Fitting a nanobody to a DUF317 domain-containing protein

A binder at this site must cover a patch of strands lined with small and polar side chains, bordered by loops bearing aromatic rings and acidic groups. The chemical problem is to make close contact without burying polar groups that have no partner. The target is a DUF317 domain-containing protein, possibly a single domain of it, and the binder is a nanobody.

Target sequence: MSWASWTTSGVYTGTGGVRTEEAGILSGDLTVHTTWSDGQAAVAVQYSGSSDWFTLTGSPVPCPSEEESRRFHQSVVEAVRAGEGATVPPVGAGPA

Starting nanobody: EVQLVESGGGLVQAGGSLRLSCVASGIIPSNSYMAWYRQPPGNERDWVATIFVHFPMYADSVKGRFTVSRDNAKNTLYLQMNSLEPEDTATYYCWDKTNKIWGQGTLVTVSS

Structure prediction before any mutation:
Amino acid sequence: MSWASWTTSGVYTGTGGVRTEEAGILSGDLTVHTTWSDGQAAVAVQYSGSSDWFTLTGSPVPCPSEEESRRFHQSVVEAVRAGEGATVPPVGAGPA
Amino acid sequence: EVQLVESGGGLVQAGGSLRLSCVASGIIPSNSYMAWYRQPPGNERDWVATIFVHFPMYADSVKGRFTVSRDNAKNTLYLQMNSLEPEDTATYYCWDKTNKIWGQGTLVTVSS
């Protein structure tokens, strides 16, 4: 089974925070963790330094490759920074 | 069609341990996103733990006491429950989020 993961700490949410499945809206300094395995990616977030991880709403999603999941992770980080109750963005660049 | 069947529930005294199993009737991909939920009597279903690949996540109320794991060769999800408290009394459900399938539940009763 092939898999990969990416973690980015110190991601401050924009106004309105991000939406999680288990804890509702999180707002503040987050750590973002993306795991990819065999065509699927899942995203978890925590308040940085805590041990409590929560599923970013919309996760897991289809994601065709490890390379694509790296780009997806970066887009998740950007969505978290934007805030406004962000959920998992689309995989790959899509038109607005 | 995949069906999930939980087992391992029962009556246990506070401070005791139980291990729940959730066996899939078909082959579930090793990357399936799976979770445990519980429904206390007369209450809504609450999240307990989630596992994707090697990354577990836990509700605050069970952290340090419960461990979620999976054995892909046996197509089985486990929940090891230690230091049980009466507040852990509930029907425990297995959830495969990838395939959107719930199990039928297994009852855990913790007596004081």

All structures and binding outcomes here are computed, not measured. Numbering runs sequentially along each chain and follows no antibody scheme. Each trial mutates the reference, the best nanobody so far.

At the start, the binder's CDR2 loop lies across target Trp3, His33, Thr35, Ala42 and Trp53. CDR1 reaches target Ser37, Asp38 and Pro60, while binder Lys97 in CDR3 and Lys63 in the framework form salt bridges with target Glu21 and Asp52, respectively.

Trial 1, p.Phe52Trp + p.Lys97Arg, is predicted to come out far behind the reference. Binder Phe52 rests on target Thr35, Gln40 and Ala42, and Lys97 pairs with target Glu21, but the variant has no reliable modelled placement. Both mutations keep the chemical class while adding bulk, so either may be a poor fit.

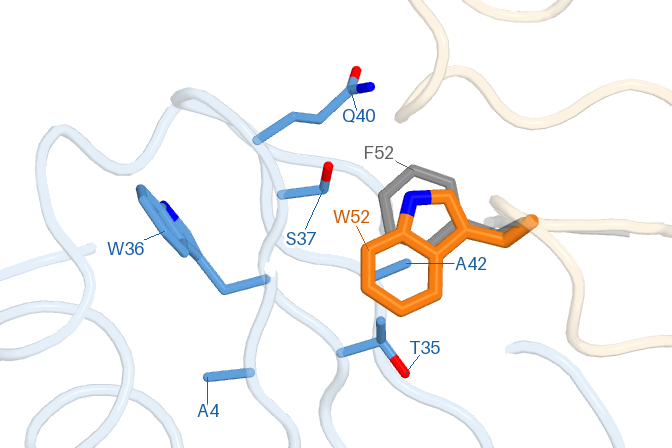
p.Phe52Trp overlaid on the reference pose near target Thr35, Gln40 and Ala42, with the old side chain gray, the new one orange and target residues blue. Here and below, any dashes link polar atoms that lie close in one sampled model; the description keeps to bonds found in a majority of the models.

In trial 2, p.Asn31Ser + p.Ser32Thr + p.Tyr33Ile + p.Phe52Met, predicted affinity turns out higher. In CDR1, Ser31 gives up the hydrogen bonds to the backbone of target Ser37 and Asp38, and Thr32 gains target Pro60. Ile33 loses tyrosine's hydrogen bond to target Thr55 but packs against Ala42, Ser59 and Pro60. Met52 shifts onto target Ala42, Val43, Ala44 and Thr55. Nonpolar packing may outweigh the lost bonds, though no single mutation can take the credit. All four are carried forward.

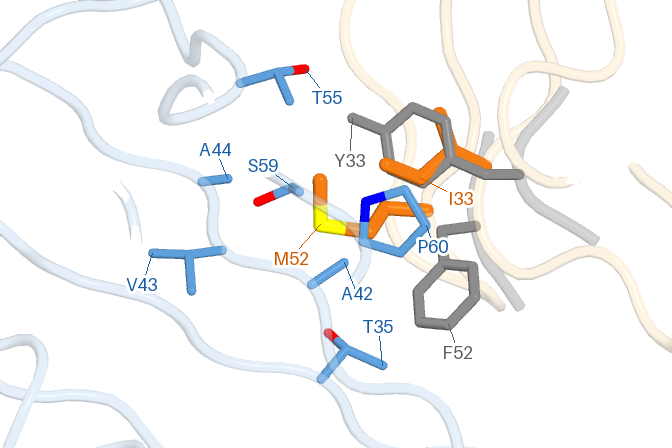
p.Phe52Met and p.Tyr33Ile with target Ala42, Val43, Ala44, Thr55 and Pro60.

Trial 3, p.Thr32Ala + p.Ile33Tyr + p.Met52Phe + p.Phe55Leu, renders the binder far less sticky in the model. No dependable pose emerges. Tyr33 and Phe52 coexisted in the starting binder, so suspicion falls more on trimming Thr32, which touches target Pro60, or on removing the Phe55 ring from target His33, Ala44 and Trp53.

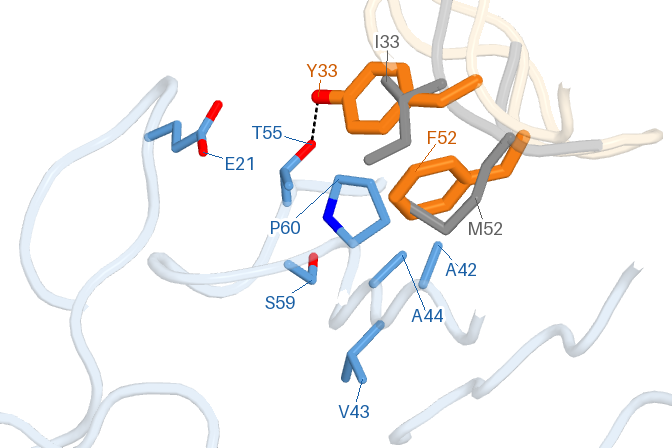
p.Met52Phe and p.Ile33Tyr with target Ala42, Val43, Ala44 and Pro60.

Trial 4, p.Ser30Asp + p.Lys97Thr, should fall far behind the reference, by prediction. Binder Ser30 hydrogen-bonds to target Asp38, which an aspartate could repel, and threonine cannot replace the salt bridge from Lys97 to target Glu21. The variant's placement is uncertain, but both changes look unsuited to an acidic rim.

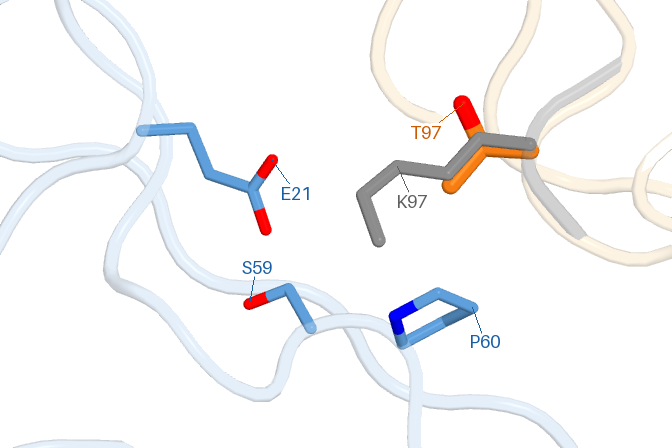
p.Lys97Thr overlaid on the reference pose near target Glu21, Ser59 and Pro60.

After trial 5, p.His54Ile + p.Thr98Leu, computed affinity is much lower. Binder His54 lies against target Trp3 and Thr98 against target Pro60, and the variant finds no convincing position. A flat imidazole may suit tryptophan better than a branched chain does, although Leu98 could equally be responsible.

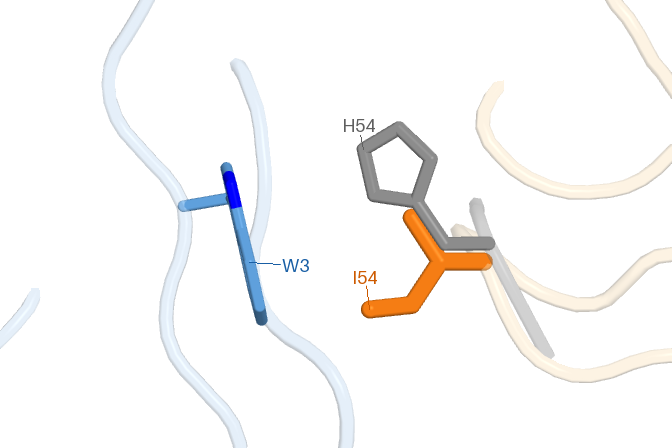
p.His54Ile overlaid on the reference pose beside target Trp3.

Trial 6, p.Ser31Leu + p.Ile33Phe, makes the modelled binder stickier. Binder residue 31 has no lasting target contact before or after. Phe33 keeps target Ala42 and Pro60 and trades Ser59 for Gln40, while binder Met57 takes over target Ala44 from Phe55. A ring spanning strand and loop is a plausible source of the gain, but Leu31 may help indirectly. Both mutations join the reference.

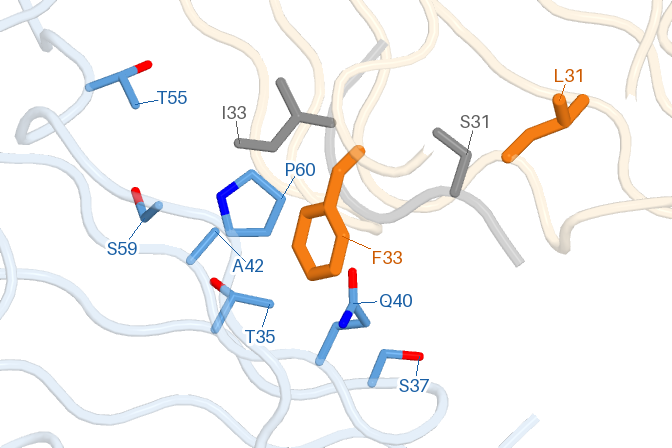
p.Ile33Phe and p.Ser31Leu with target Gln40, Ala42, Ser59 and Pro60.

Trial 7, p.Ser30Tyr + p.Phe55Tyr, is expected to trail the reference badly. Binder Ser30 now has no regular partner, whereas Phe55 packs against target His33 and Trp53. The model cannot settle the variant, perhaps because the added hydroxyl at 55 or the bulk at 30 has nowhere to go.

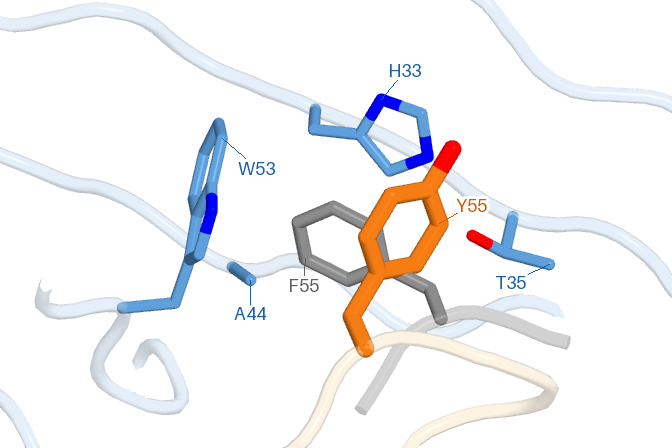
p.Phe55Tyr with target His33, Thr35, Ala44 and Trp53.

With trial 8, p.Phe33Leu + p.Thr98Asn, predicted affinity drops sharply. Binder Asn98 preserves the hydrogen bond that Thr98 makes to target Gln40. Leu33 keeps target Pro60 and picks up Ser59, but loses Gln40 and Ala42. That retreat from the strand is the likelier cause, even though binder Thr32 and Val53 gain contacts.

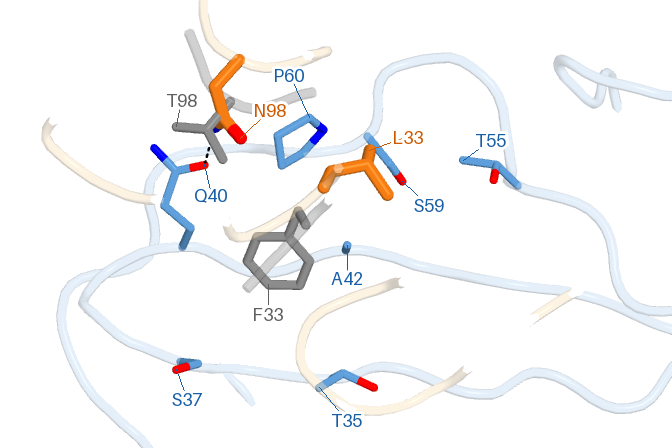
p.Phe33Leu and p.Thr98Asn with target Gln40, Ala42, Ser59 and Pro60.

Trial 9, p.Phe33Gln + p.Phe55Arg, leaves the binder much less sticky in the prediction. The ring on target Ala42 and Pro60 becomes an amide, and the ring on target His33 and Trp53 becomes a charged chain. No trustworthy pose results, possibly because these polar groups are costly to take out of water.

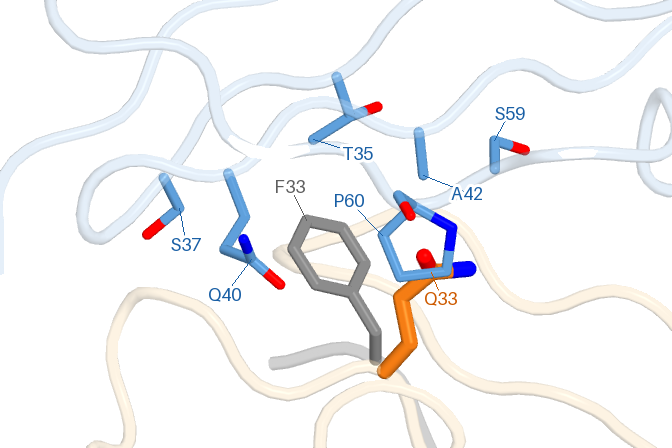
p.Phe33Gln overlaid on the reference pose near target Gln40, Ala42 and Pro60.

Trial 10, p.Met52Phe + p.Met57Ile, is computed to land far behind the reference. Binder Met52 covers target Ala42, Val43 and Ala44, and Met57 reaches target Ala44, Trp53, Phe54 and Thr55. The variant's pose is unresolved. Stiffening both flexible side chains around the same alanine may cause crowding, or the branched Ile57 may fit badly by itself.

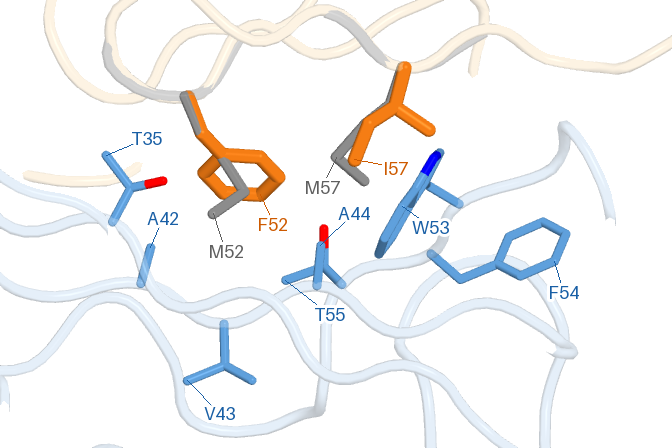
p.Met57Ile and p.Met52Phe overlaid on the reference pose near target Ala42, Ala44, Trp53 and Phe54.

Following trial 11, p.Phe33Ala + p.Thr50Ser, modelled affinity is far lower. Binder Thr50, in CDR2, only grazes target Glu22 and Thr55, while Phe33 spans target Gln40, Ala42 and Pro60. The variant cannot be placed with confidence, and the space left by the ring is the more obvious suspect.

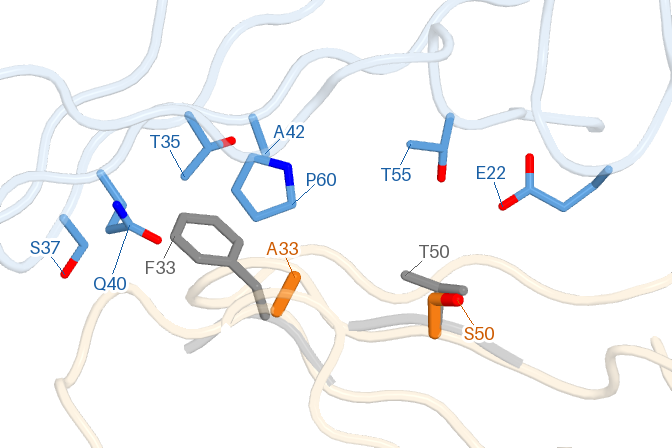
p.Phe33Ala and p.Thr50Ser overlaid on the reference pose near target Glu22, Gln40, Ala42 and Pro60.

Trial 12, p.Phe33Val + p.Thr98Tyr, yields a binder predicted to be far less sticky. Val33 retains only target Pro60. Tyr98 gives up the hydrogen bond to target Gln40 and instead lies along Gln40, Pro60, Val61 and Pro62, and binder Lys97 gains a salt bridge to target Glu22. These additions apparently cannot offset the lost strand packing and hydrogen bond.

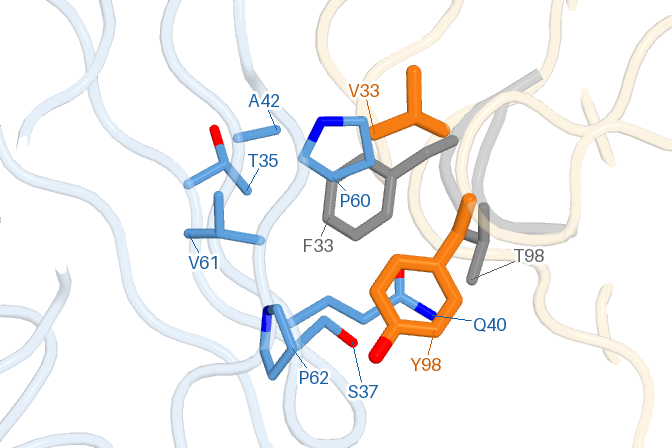
p.Phe33Val and p.Thr98Tyr with target Gln40, Ala42, Pro60, Val61 and Pro62.

Trial 13, p.Thr32Asn + p.Lys97Met, should finish far behind the reference, according to the model. The binder adopts a different pose. Residue 32 moves from skimming target Met1, Ser37 and Asp38 to skimming Asp52 and Trp53, and Met97 merely brushes target His33. Losing the salt bridge to target Glu21 may remove an anchor that orients the binder.

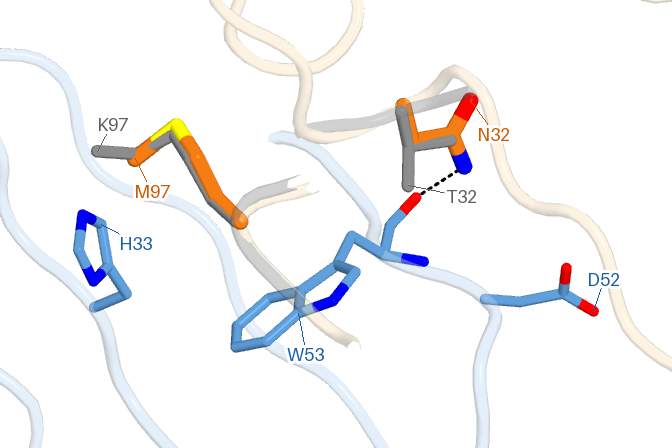
p.Thr32Asn and p.Lys97Met near target His33, Asp52 and Trp53, with the earlier binder overlaid on the variant's pose.

In trial 14, p.Thr32Leu + p.Met52Phe, predicted affinity turns out much higher. Binder Leu32 packs against target Ser37 and Asp38, which threonine hardly reached. Phe52 keeps target Ala42, Val43 and Ala44 and adds Thr35 and Thr55. Binder Lys97 also pairs with target Glu22, while Met57 loses target Phe54. Because p.Met52Phe was part of two poor variants, its value probably depends on its neighbours, here Leu32, Phe33, Phe55 and Met57. Both mutations are carried forward.

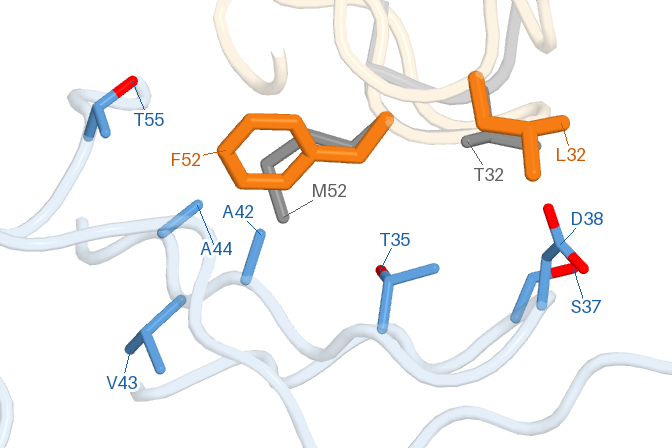
p.Met52Phe and p.Thr32Leu with target Thr35, Ser37, Asp38, Ala42 and Ala44.

Trial 15, p.Phe33Val + p.Phe52Tyr + p.Val53Asn + p.Phe55Leu, makes the computed binder far less sticky. It removes two rings, adds a hydroxyl over the target strands, and puts an amide where binder Val53 meets target Trp3 and Thr35. With no credible pose, the loss cannot be apportioned.

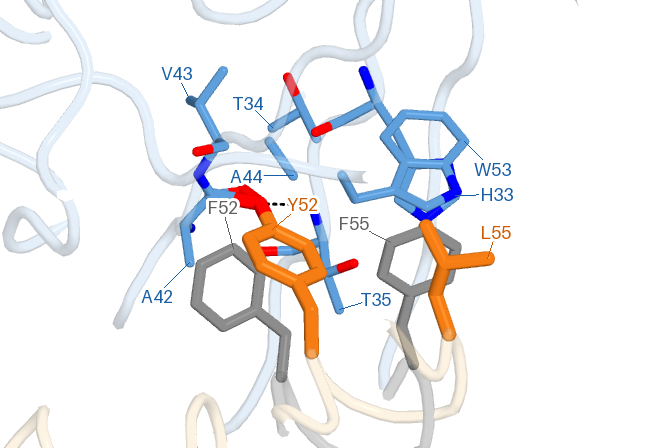
p.Phe52Tyr and p.Phe55Leu with target His33, Thr35, Ala42, Ala44 and Trp53.

Trial 16, p.His54Thr + p.Phe55Arg, is expected to lag far behind the reference. Binder His54 and Phe55 set their rings against target Trp3, His33 and Trp53. Without them the placement becomes uncertain, which suggests that ring-to-ring packing helps seat CDR2.

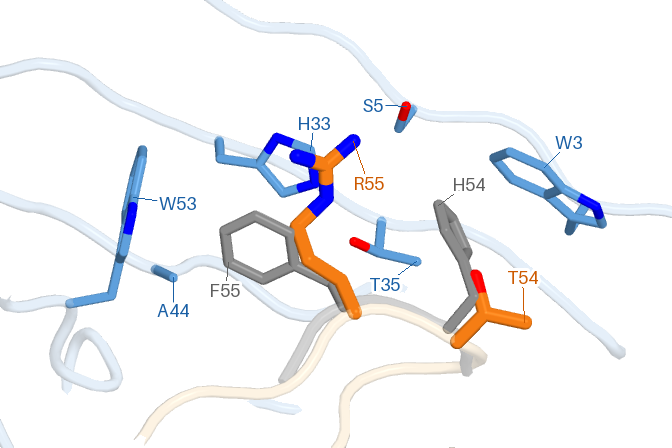
p.Phe55Arg and p.His54Thr overlaid on the reference pose near target Trp3, His33 and Trp53.

After trial 17, p.Ser30Asn + p.Leu32Phe + p.Phe33Leu + p.Phe55Leu, computed affinity falls steeply. Binder Ser30 is marginal to the interface, but Phe32 could crowd target Ser37 and Asp38, and the leucines replace rings lying on target Ala42 and Trp53. No firm pose is available to separate these effects.

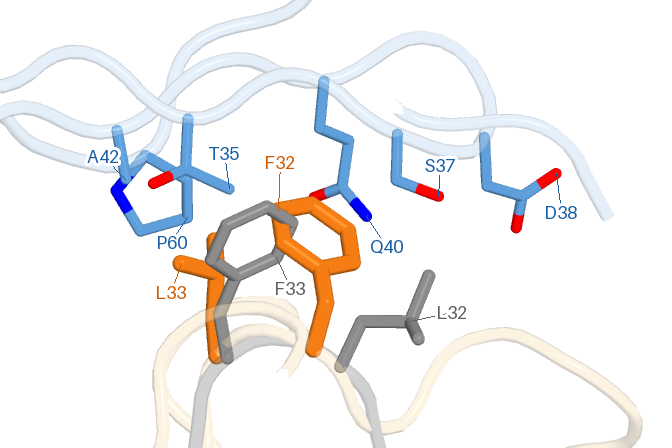
p.Leu32Phe and p.Phe33Leu overlaid on the reference pose near target Ser37, Asp38, Ala42 and Pro60.

Trial 18, p.Leu32Gln + p.Phe55Ser, renders the modelled binder much less sticky. Polar side chains replace the nonpolar ones covering target Ser37 and Asp38 on one side and His33 and Trp53 on the other. The variant has no secure placement, plausibly because both patches lose their packing.

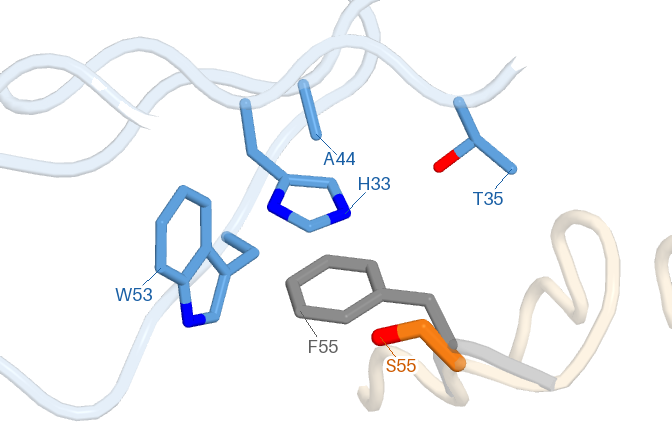
p.Phe55Ser overlaid on the reference pose near target His33, Thr35, Ala44 and Trp53.

The best design overall comes from trial 14. It has a confidently modelled interface and is predicted to bind far better than the start. With Phe52 restored, its net change lies entirely in CDR1: p.Asn31Leu + p.Ser32Leu + p.Tyr33Phe.

Final nanobody: EVQLVESGGGLVQAGGSLRLSCVASGIIPSLLFMAWYRQPPGNERDWVATIFVHFPMYADSVKGRFTVSRDNAKNTLYLQMNSLEPEDTATYYCWDKTNKIWGQGTLVTVSS

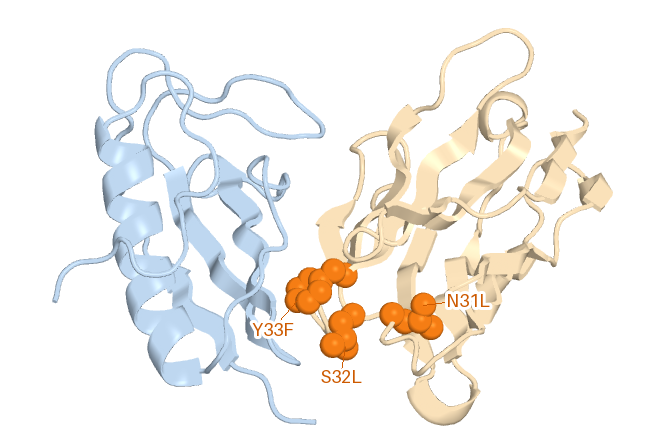
The whole final complex, with the target pale blue, the binder pale orange and side chains that differ from the start as orange spheres.

The predictions favor a nonpolar, largely aromatic binder face with positive charge at its edge. In CDR1, that means leucine at 32 against target Ser37 and Asp38, and phenylalanine at 33 across target Gln40, Ala42 and Pro60. In CDR2, Phe52 covers the target strands around Ala42 when its neighbours suit it. Val53 and His54 meet target Trp3, Phe55 meets target His33 and Trp53, and flexible Met57 meets target Ala44 and Trp53. At the rim, binder Lys97 pairs with target Glu21 and Glu22, Lys63 pairs with target Asp52, and Thr98 hydrogen-bonds to target Gln40.

The predictions disfavor shrinking binder Phe33 or making it polar, enlarging Phe52, and replacing His54, Phe55 or Lys97, even with a close relative. Every trial combines mutations, so these warnings reflect patterns across variants and do not isolate the effect of any one residue.